# Editing a minibinder against Rpo4

The binder covers a broad, mixed surface of Rpo4, a subunit of DNA-directed RNA polymerase. That surface includes an exposed strand near the N terminus, a hydrophobic patch formed by neighboring helices, and a rim of charged side chains.

Target sequence: MTLEDEERYVSLVEVKNILKKVQKARKKERKELIYEQKTALRHAETFAKLSLSKTKNLIKELLENVEPIEEKHAYKIADLLPTHEDDVKTLFAKERVHLGDEDIKKILEIVHKNMS

Starting binder, 78 residues: MPRRRSRVRFDVEEDPDGDTLYAVAYLPRGKIRMPALPEFLEAALALYAMLDVDDPEARRSYRAARRKLRRLLARRRQ

This is the structural model for those sequences.
Amino acid sequence: MTLEDEERYVSLVEVKNILKKVQKARKKERKELIYEQKTALRHAETFAKLSLSKTKNLIKELLENVEPIEEKHAYKIADLLPTHEDDVKTLFAKERVHLGDEDIKKILEIVHKNMS
Amino acid sequence: MPRRRSRVRFDVEEDPDGDTLYAVAYLPRGKIRMPALPEFLEAALALYAMLDVDDPEARRSYRAARRKLRRLLARRRQ
């Protein structure tokens, strides 16, 4: 029972949430975030549109319902939140995965569902 | 819970099966990846900030990874 060597992805919203925890911890020590951390938090707050729980659900639904999609693709979708067919096509244009029209429609339905 | 100081290193990886770049943090017990999308360049570089590492070696690898990511993204835009 070993989890060593396990690789994991992180989403933009997870970066945001972790940086907020770091900020809180530094505040207890009367320290601010360093410049790089402040810049990253500002950026993540701007672009992370969904909560962590909705992001996890979005990733789960993609992996369960869209057969060609691998974990790496689900995390890209969760960060970009494509809302139009062309956005999905662009995202996968150079990927080694074959999406049919029905796959693209399903991706968009799942994204829309989690954005409401 | 206190952690002993760990060796953390940052890098950029290319997906052999696609066109995605990843910002990567190597940890003693694992590896964290985030897609390095052009729209989120500064957030992709945030892996350093996530770990709150105060280690000169880790910071040096972060700066090297940042330069590498910018170079690779620039080439992909042509």

At the outset, the binder's third strand pairs with the target's strand through backbone hydrogen bonds to R8 and V10. Its first helix lies across target I18, L19, A40 and H43, its second helix reaches target E36, and an acidic loop sits beside target K72 and R96.

All structures and outcomes here are computed rather than measured, so read every effect on binding as a prediction. Each design adds edits to the best binder so far, the incumbent, and is compared with it. Edits always refer to binder positions.

Design 1. Y22→L with L47→Y is predicted to be neutral. Leucine on the second strand gives up most of the tyrosine's packing against target Y9, and the new tyrosine in the first helix finds no lasting partner. New salt bridges to target R26 and E36 may compensate. The starting binder remains the incumbent.

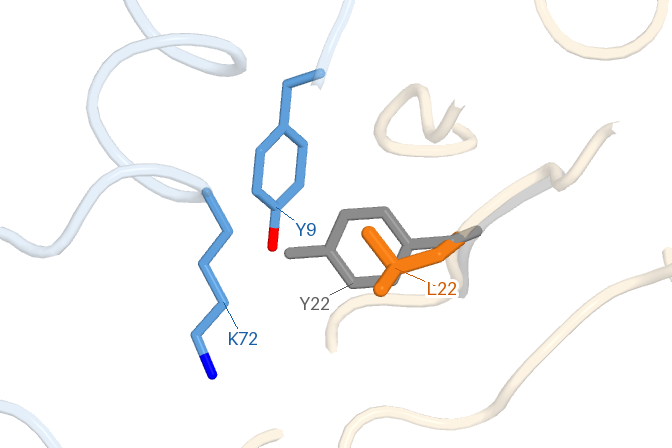
Y22→L beside target Y9 and K72, with the old side chain in gray, the new one in orange and target residues in blue. Only one of the repeated predictions is pictured each time, with dashes for its possible hydrogen bonds; the description keeps to bonds found in a majority of the models.

Design 2. M34→W and F40→H leave the ranking about the same. Tryptophan keeps methionine's contacts with target V10 and L12 and adds a hydrogen bond to D79. Histidine still rests on target L12 and F47, but trades packing on D79 and L80 for a hydrogen bond to H43. Neither edit is kept.

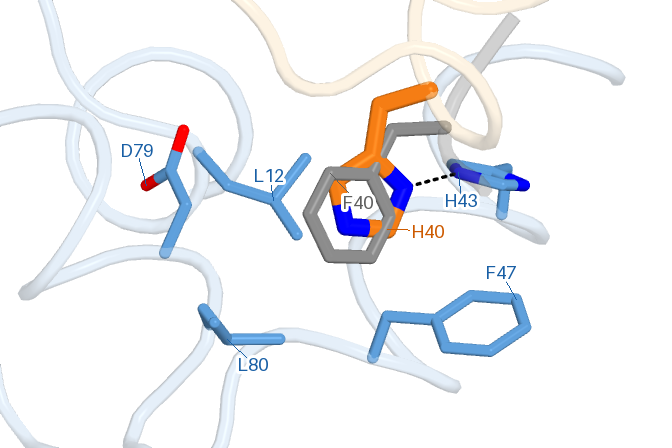
F40→H among target L12, H43, F47, D79 and L80.

Design 3. F40→V with M50→R ranks far worse. No reliable bound arrangement emerges, so only the old contacts offer clues. Binder F40 covers target L12, F47 and L80, while M50 lies against target V10 and I18. Putting a charge into that hydrophobic patch is a plausible cause, though the valine may contribute.

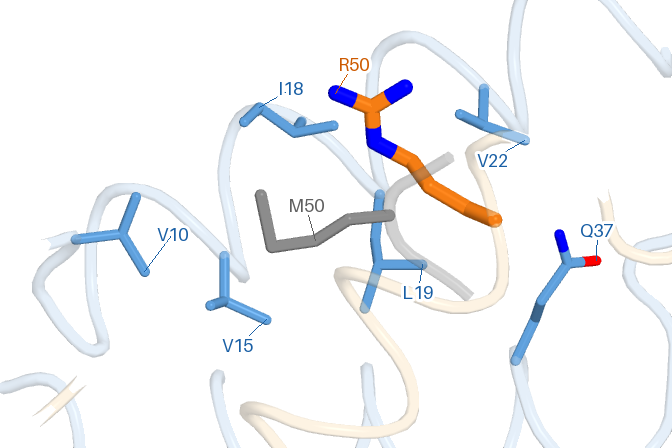
M50→R laid onto the incumbent's pose, with target V10, V15, I18, L19, V22 and Q37.

Design 4. The predicted effect of L37→H and F40→Y is neutral, and the incumbent stands. Histidine takes over leucine's contact with target L80. Tyrosine preserves the phenylalanine's packing and adds a hydrogen bond to the backbone of target D79, with no evident net benefit.

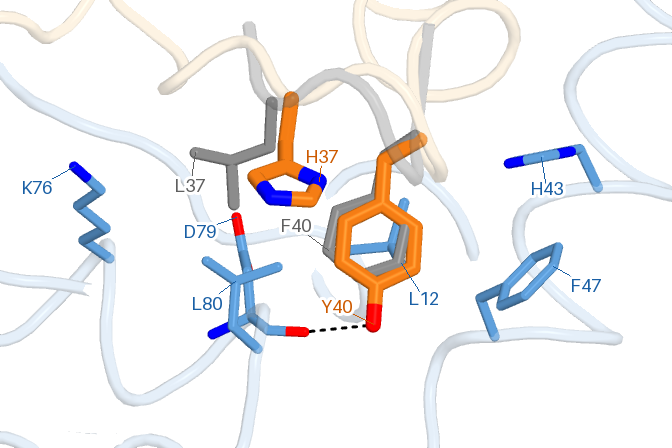
F40→Y and L37→H with target L12, H43, F47, K76, D79 and L80.

Design 5. D15→Y plus I32→W gives a poorer predicted binder. Tryptophan extends the strand's packing from target V10 to R8 and I18. In the loop, however, tyrosine forfeits the aspartate's salt bridge to target K72, and binder D17 loses its own to target R96. The lost charge pairs may outweigh the added packing.

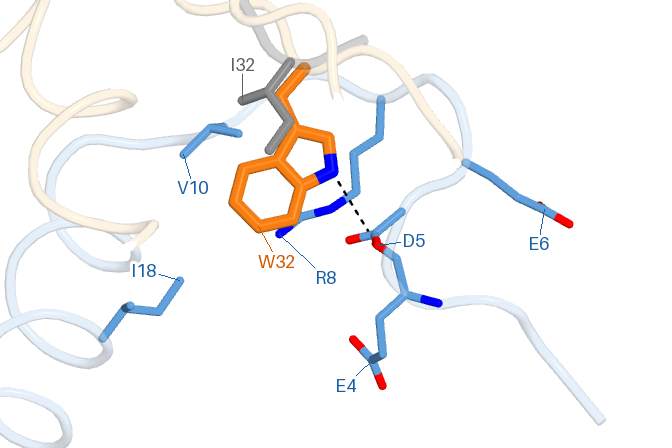
I32→W near target E4, D5, E6, R8, V10 and I18.

Design 6. D19→S and A43→G are predicted to strengthen binding greatly. Loop position 19 switches from resting against target K94 to hydrogen bonding with K72. Glycine removes the methyl group that touched target H43, perhaps letting the first helix settle closer, since binder M50 now reaches target L19. Either edit could be responsible, and both enter the new incumbent.

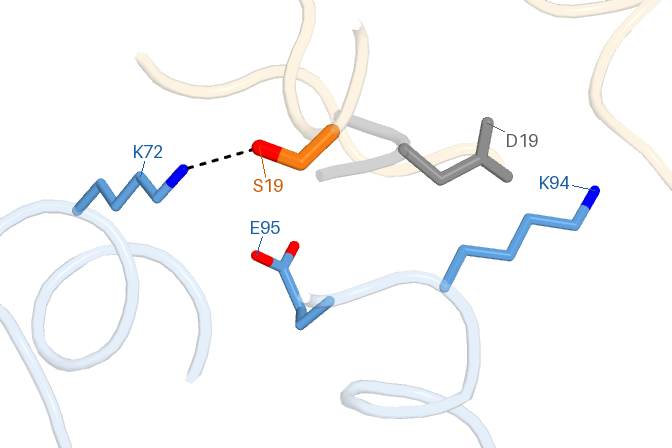
D19→S with target K72, K94 and E95.

Design 7. R4→K with Y62→K is predicted to be beneficial, and both carry forward. Position 4 has no persistent target contact before or after. On the second helix, tyrosine only leaned on target E36, whereas lysine also forms a salt bridge with it, as does binder R66. Charge pairing seems the likelier source of the gain.

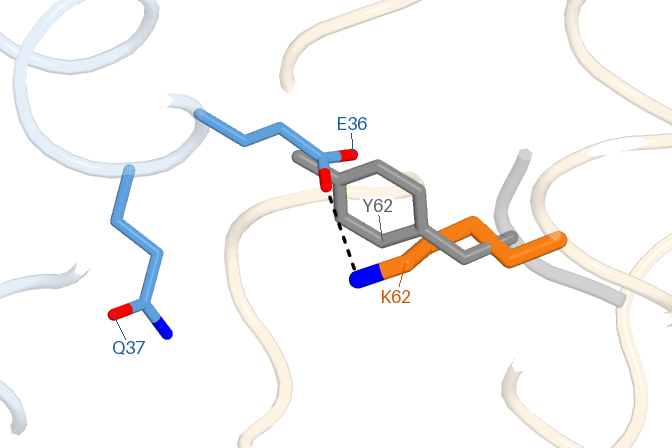
Y62→K beside target E36 and Q37.

Design 8. L45→T and K62→Y are predicted to weaken binding. Position 45, in the first helix, engages the target with neither side chain. Restoring tyrosine keeps the packing on target E36 but removes the salt bridge, which supports the idea that a positive charge is useful here.

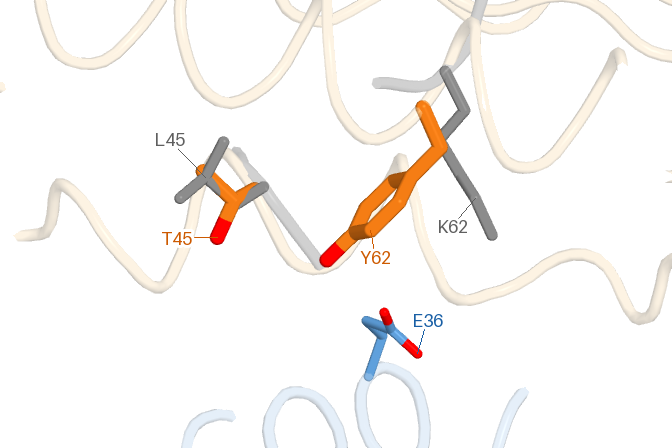
K62→Y and L45→T with target E36.

Design 9. Combining G43→A with K62→Y ranks far worse. The salt bridge to target E36 disappears again, and alanine presses on target L12, which glycine only grazed. The drop exceeds that of design 8, suggesting that even a methyl group is costly at 43, although the two designs also differ at 45.

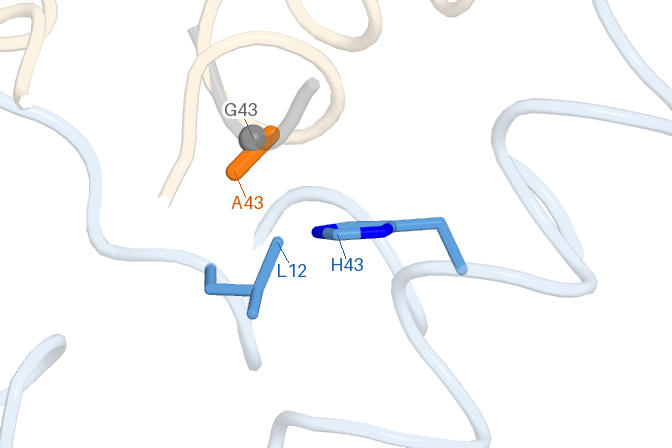
G43→A with target L12 and H43.

Design 10. L37→S and F40→S yield a better predicted binder, which becomes the incumbent. In this loop before the first helix, position 37 largely releases target K76, and position 40 lets go of target F47 and D79 while keeping L80. Binder T20 moves its hydrogen bond from target K76 to K72. These contacts, mostly losses, do not readily explain the gain.

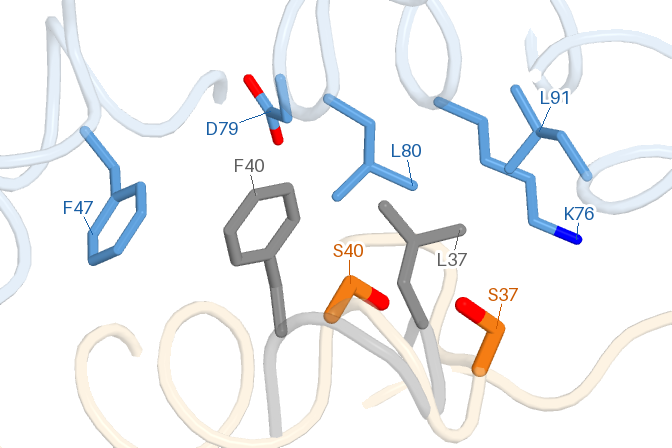
F40→S and L37→S near target F47, K76, D79, L80 and L91.

Design 11. R29→N with E42→A makes no clear difference to predicted binding and is not kept. Asparagine drops a loop salt bridge to target E4, while alanine touches target H43 as glutamate did. That salt bridge, near the target's N terminus, appears dispensable.

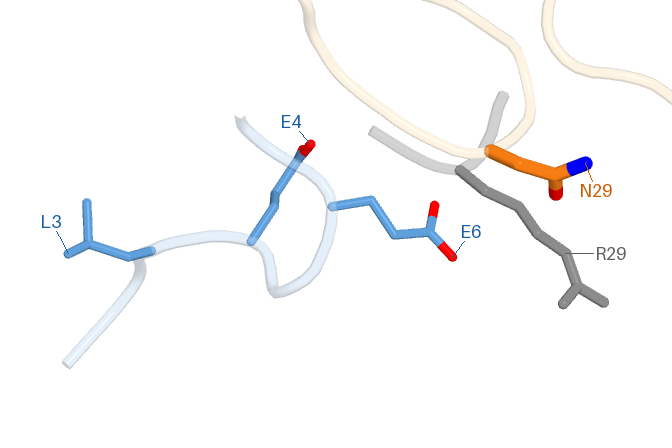
R29→N beside target L3, E4 and E6.

Design 12. R33→A and S37→A are predicted to be neutral, leaving the incumbent in place. Alanine at 33 loses the salt bridge to target E7 and the hydrogen bond to Y9, but retains packing on Y9 and backbone bonds to R8 and V10. Position 37 stays marginal. The strand pairing seems to matter more than the arginine.

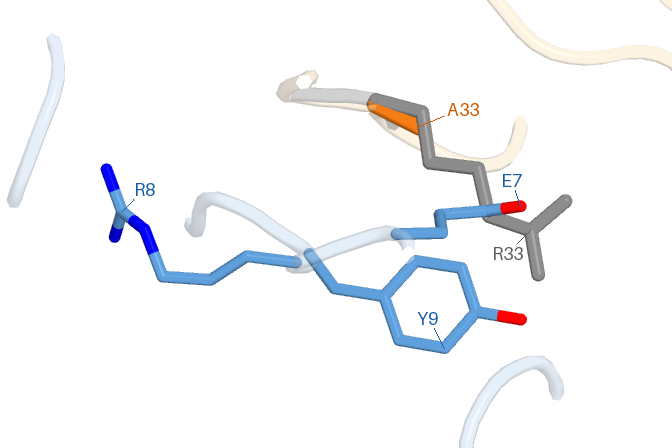
R33→A along target E7, R8 and Y9.

Design 13. The predicted effect of S19→Y with E42→S is strongly negative. The binder cannot be placed on the target with confidence. In the incumbent, S19 fits against target K72 and R96, where a bulky ring may lack room. Serine at 42 could also destabilize the helix beside target H43, so the cause is uncertain.

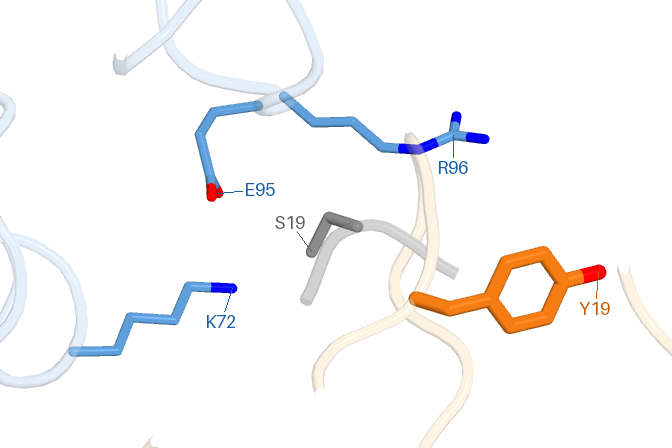
S19→Y laid onto the incumbent's pose, with target K72, E95 and R96.

Design 14. G43→A plus M50→F is a much poorer predicted binder. Glycine's backbone hydrogen bond to target H43 gives way to alanine packing on target L12. Phenylalanine keeps target I18 and L19 but misses V15, which the flexible methionine reaches. Both edits may disturb how the first helix sits.

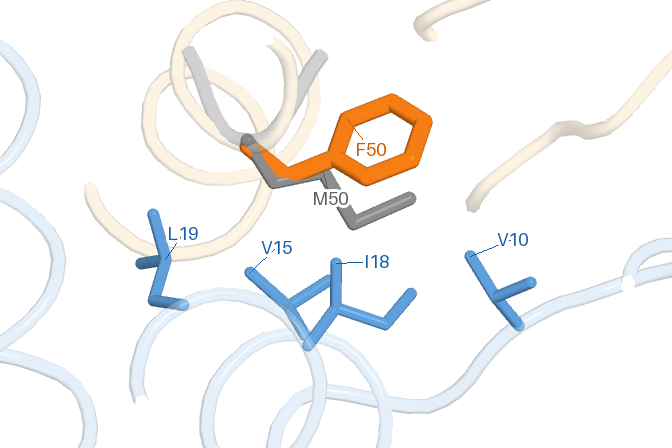
M50→F among target V10, V15, I18 and L19.

Design 15. Y48→Q and K62→T are predicted to weaken binding sharply. Binder Y48 only brushed target E36, whereas K62 formed a salt bridge with it. Neither replacement holds on to the target, and the binder shifts position. Threonine is short and uncharged, making the loss of lysine the more likely cause.

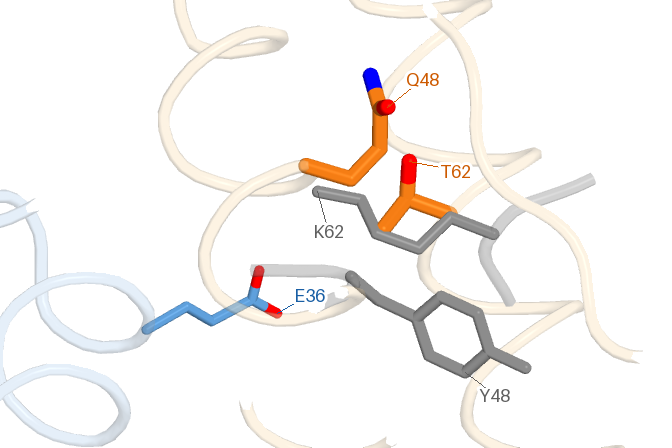
K62→T and Y48→Q with target E36.

Design 16. With M50→F and K62→Y, the design ranks far worse. Phenylalanine retains only target I18 from methionine's patch, and tyrosine loses hold of target E36. Binder A46 and A49 also lose their packing on target A40 and E36, suggesting a disturbance along the first helix.

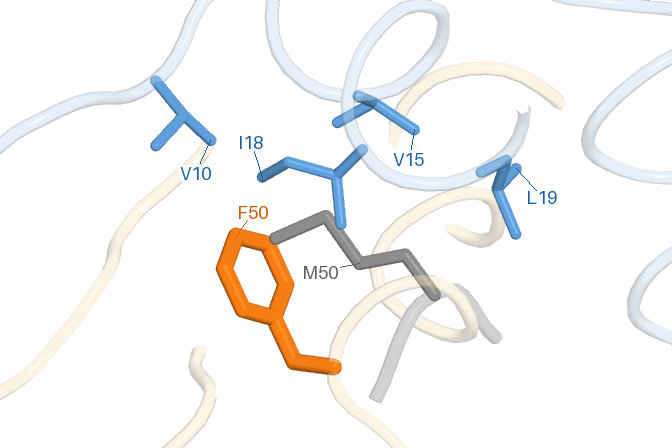
M50→F facing target V10, V15, I18 and L19.

Design 17. A46→W with Q78→S is predicted to be strongly deleterious. The terminal glutamine scarcely met target K94, so position 46 is the main suspect. Where alanine sat on target A40, tryptophan also spreads over L12, H43, A44 and F47, and binder E42 parts from target H43. Despite its wider contact, the ring may wedge the helices apart.

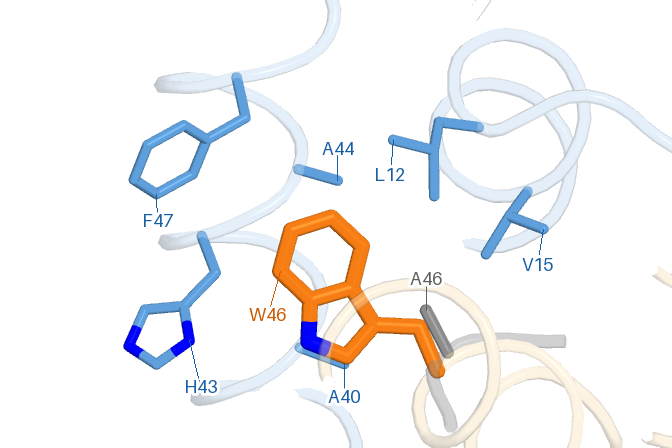
A46→W with target L12, V15, A40, H43, A44 and F47.

Design 18. S40→H and A46→L have a negative predicted effect. Histidine adds packing on target K76 and D79 and a hydrogen bond to D79, while leucine reaches beyond target A40 to V15, H43 and A44. Meanwhile, binder P35, E39 and E42 lose contacts. The added bulk again seems to come at its neighbors' expense.

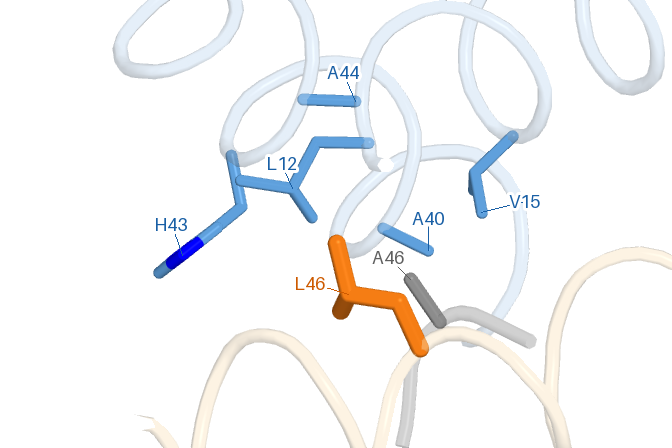
A46→L with target L12, V15, A40, H43 and A44.

Design 19. E42→A with M50→L ranks worse. Alanine still touches target H43 and leucine still meets target V15, I18 and L19, so these contacts explain little, although binder D52 loses its hydrogen bond to target Q37. Because E42→A was part of the neutral design 11, suspicion falls on leucine's branched shape.

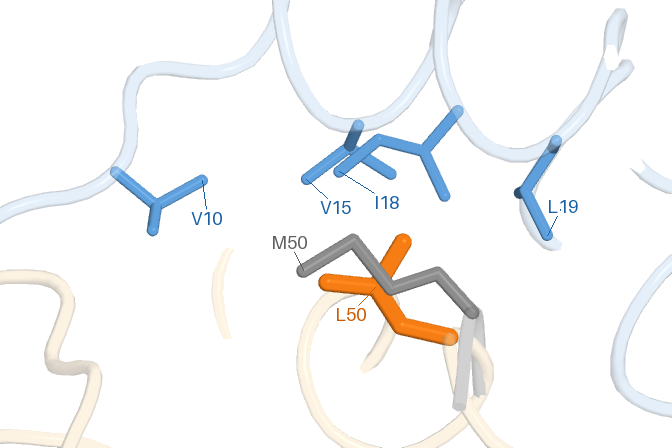
M50→L among target V10, V15, I18 and L19.

The best overall is design 10, a far better predicted binder than the start, with a confidently modeled interface. It carries R4→K, D19→S, L37→S, F40→S, A43→G and Y62→K.

Final sequence: MPRKRSRVRFDVEEDPDGSTLYAVAYLPRGKIRMPASPESLEGALALYAMLDVDDPEARRSKRAARRKLRRLLARRRQ

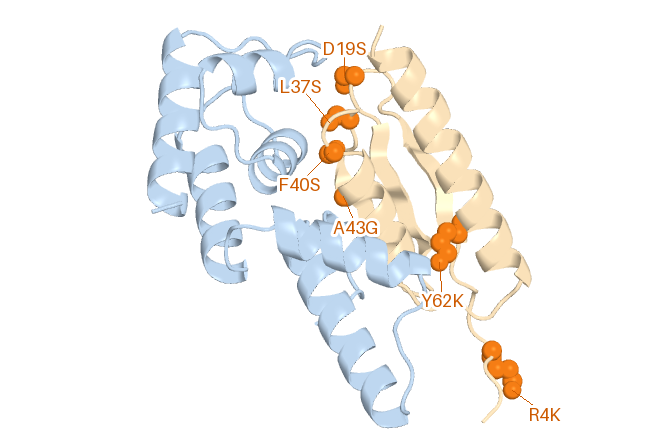
The final complex, with the target in pale blue, the binder in pale orange and side chains that differ from the start as orange spheres.

For this surface of Rpo4, the predictions favor a binder whose residues 31 to 33 pair backbone to backbone with the target's strand, and whose first helix presents small residues: glycine at 43 by target H43 and alanine at 46 on target A40. They favor flexible, hydrophobic methionine at 50 against target V15, I18 and L19. At the rim, they prefer lysine at 62 for target E36, and aspartate at 15 with a small, polar serine at 19 for target K72. Serines suffice at 37 and 40, and the arginines at 29 and 33 look optional.

Since the edits came in pairs, these individual preferences are inferences. On that footing, the predictions argue against bulk at 19, 43 or 46, against charged, aromatic or branched replacements at 50, and against removing the charge at 15 or 62.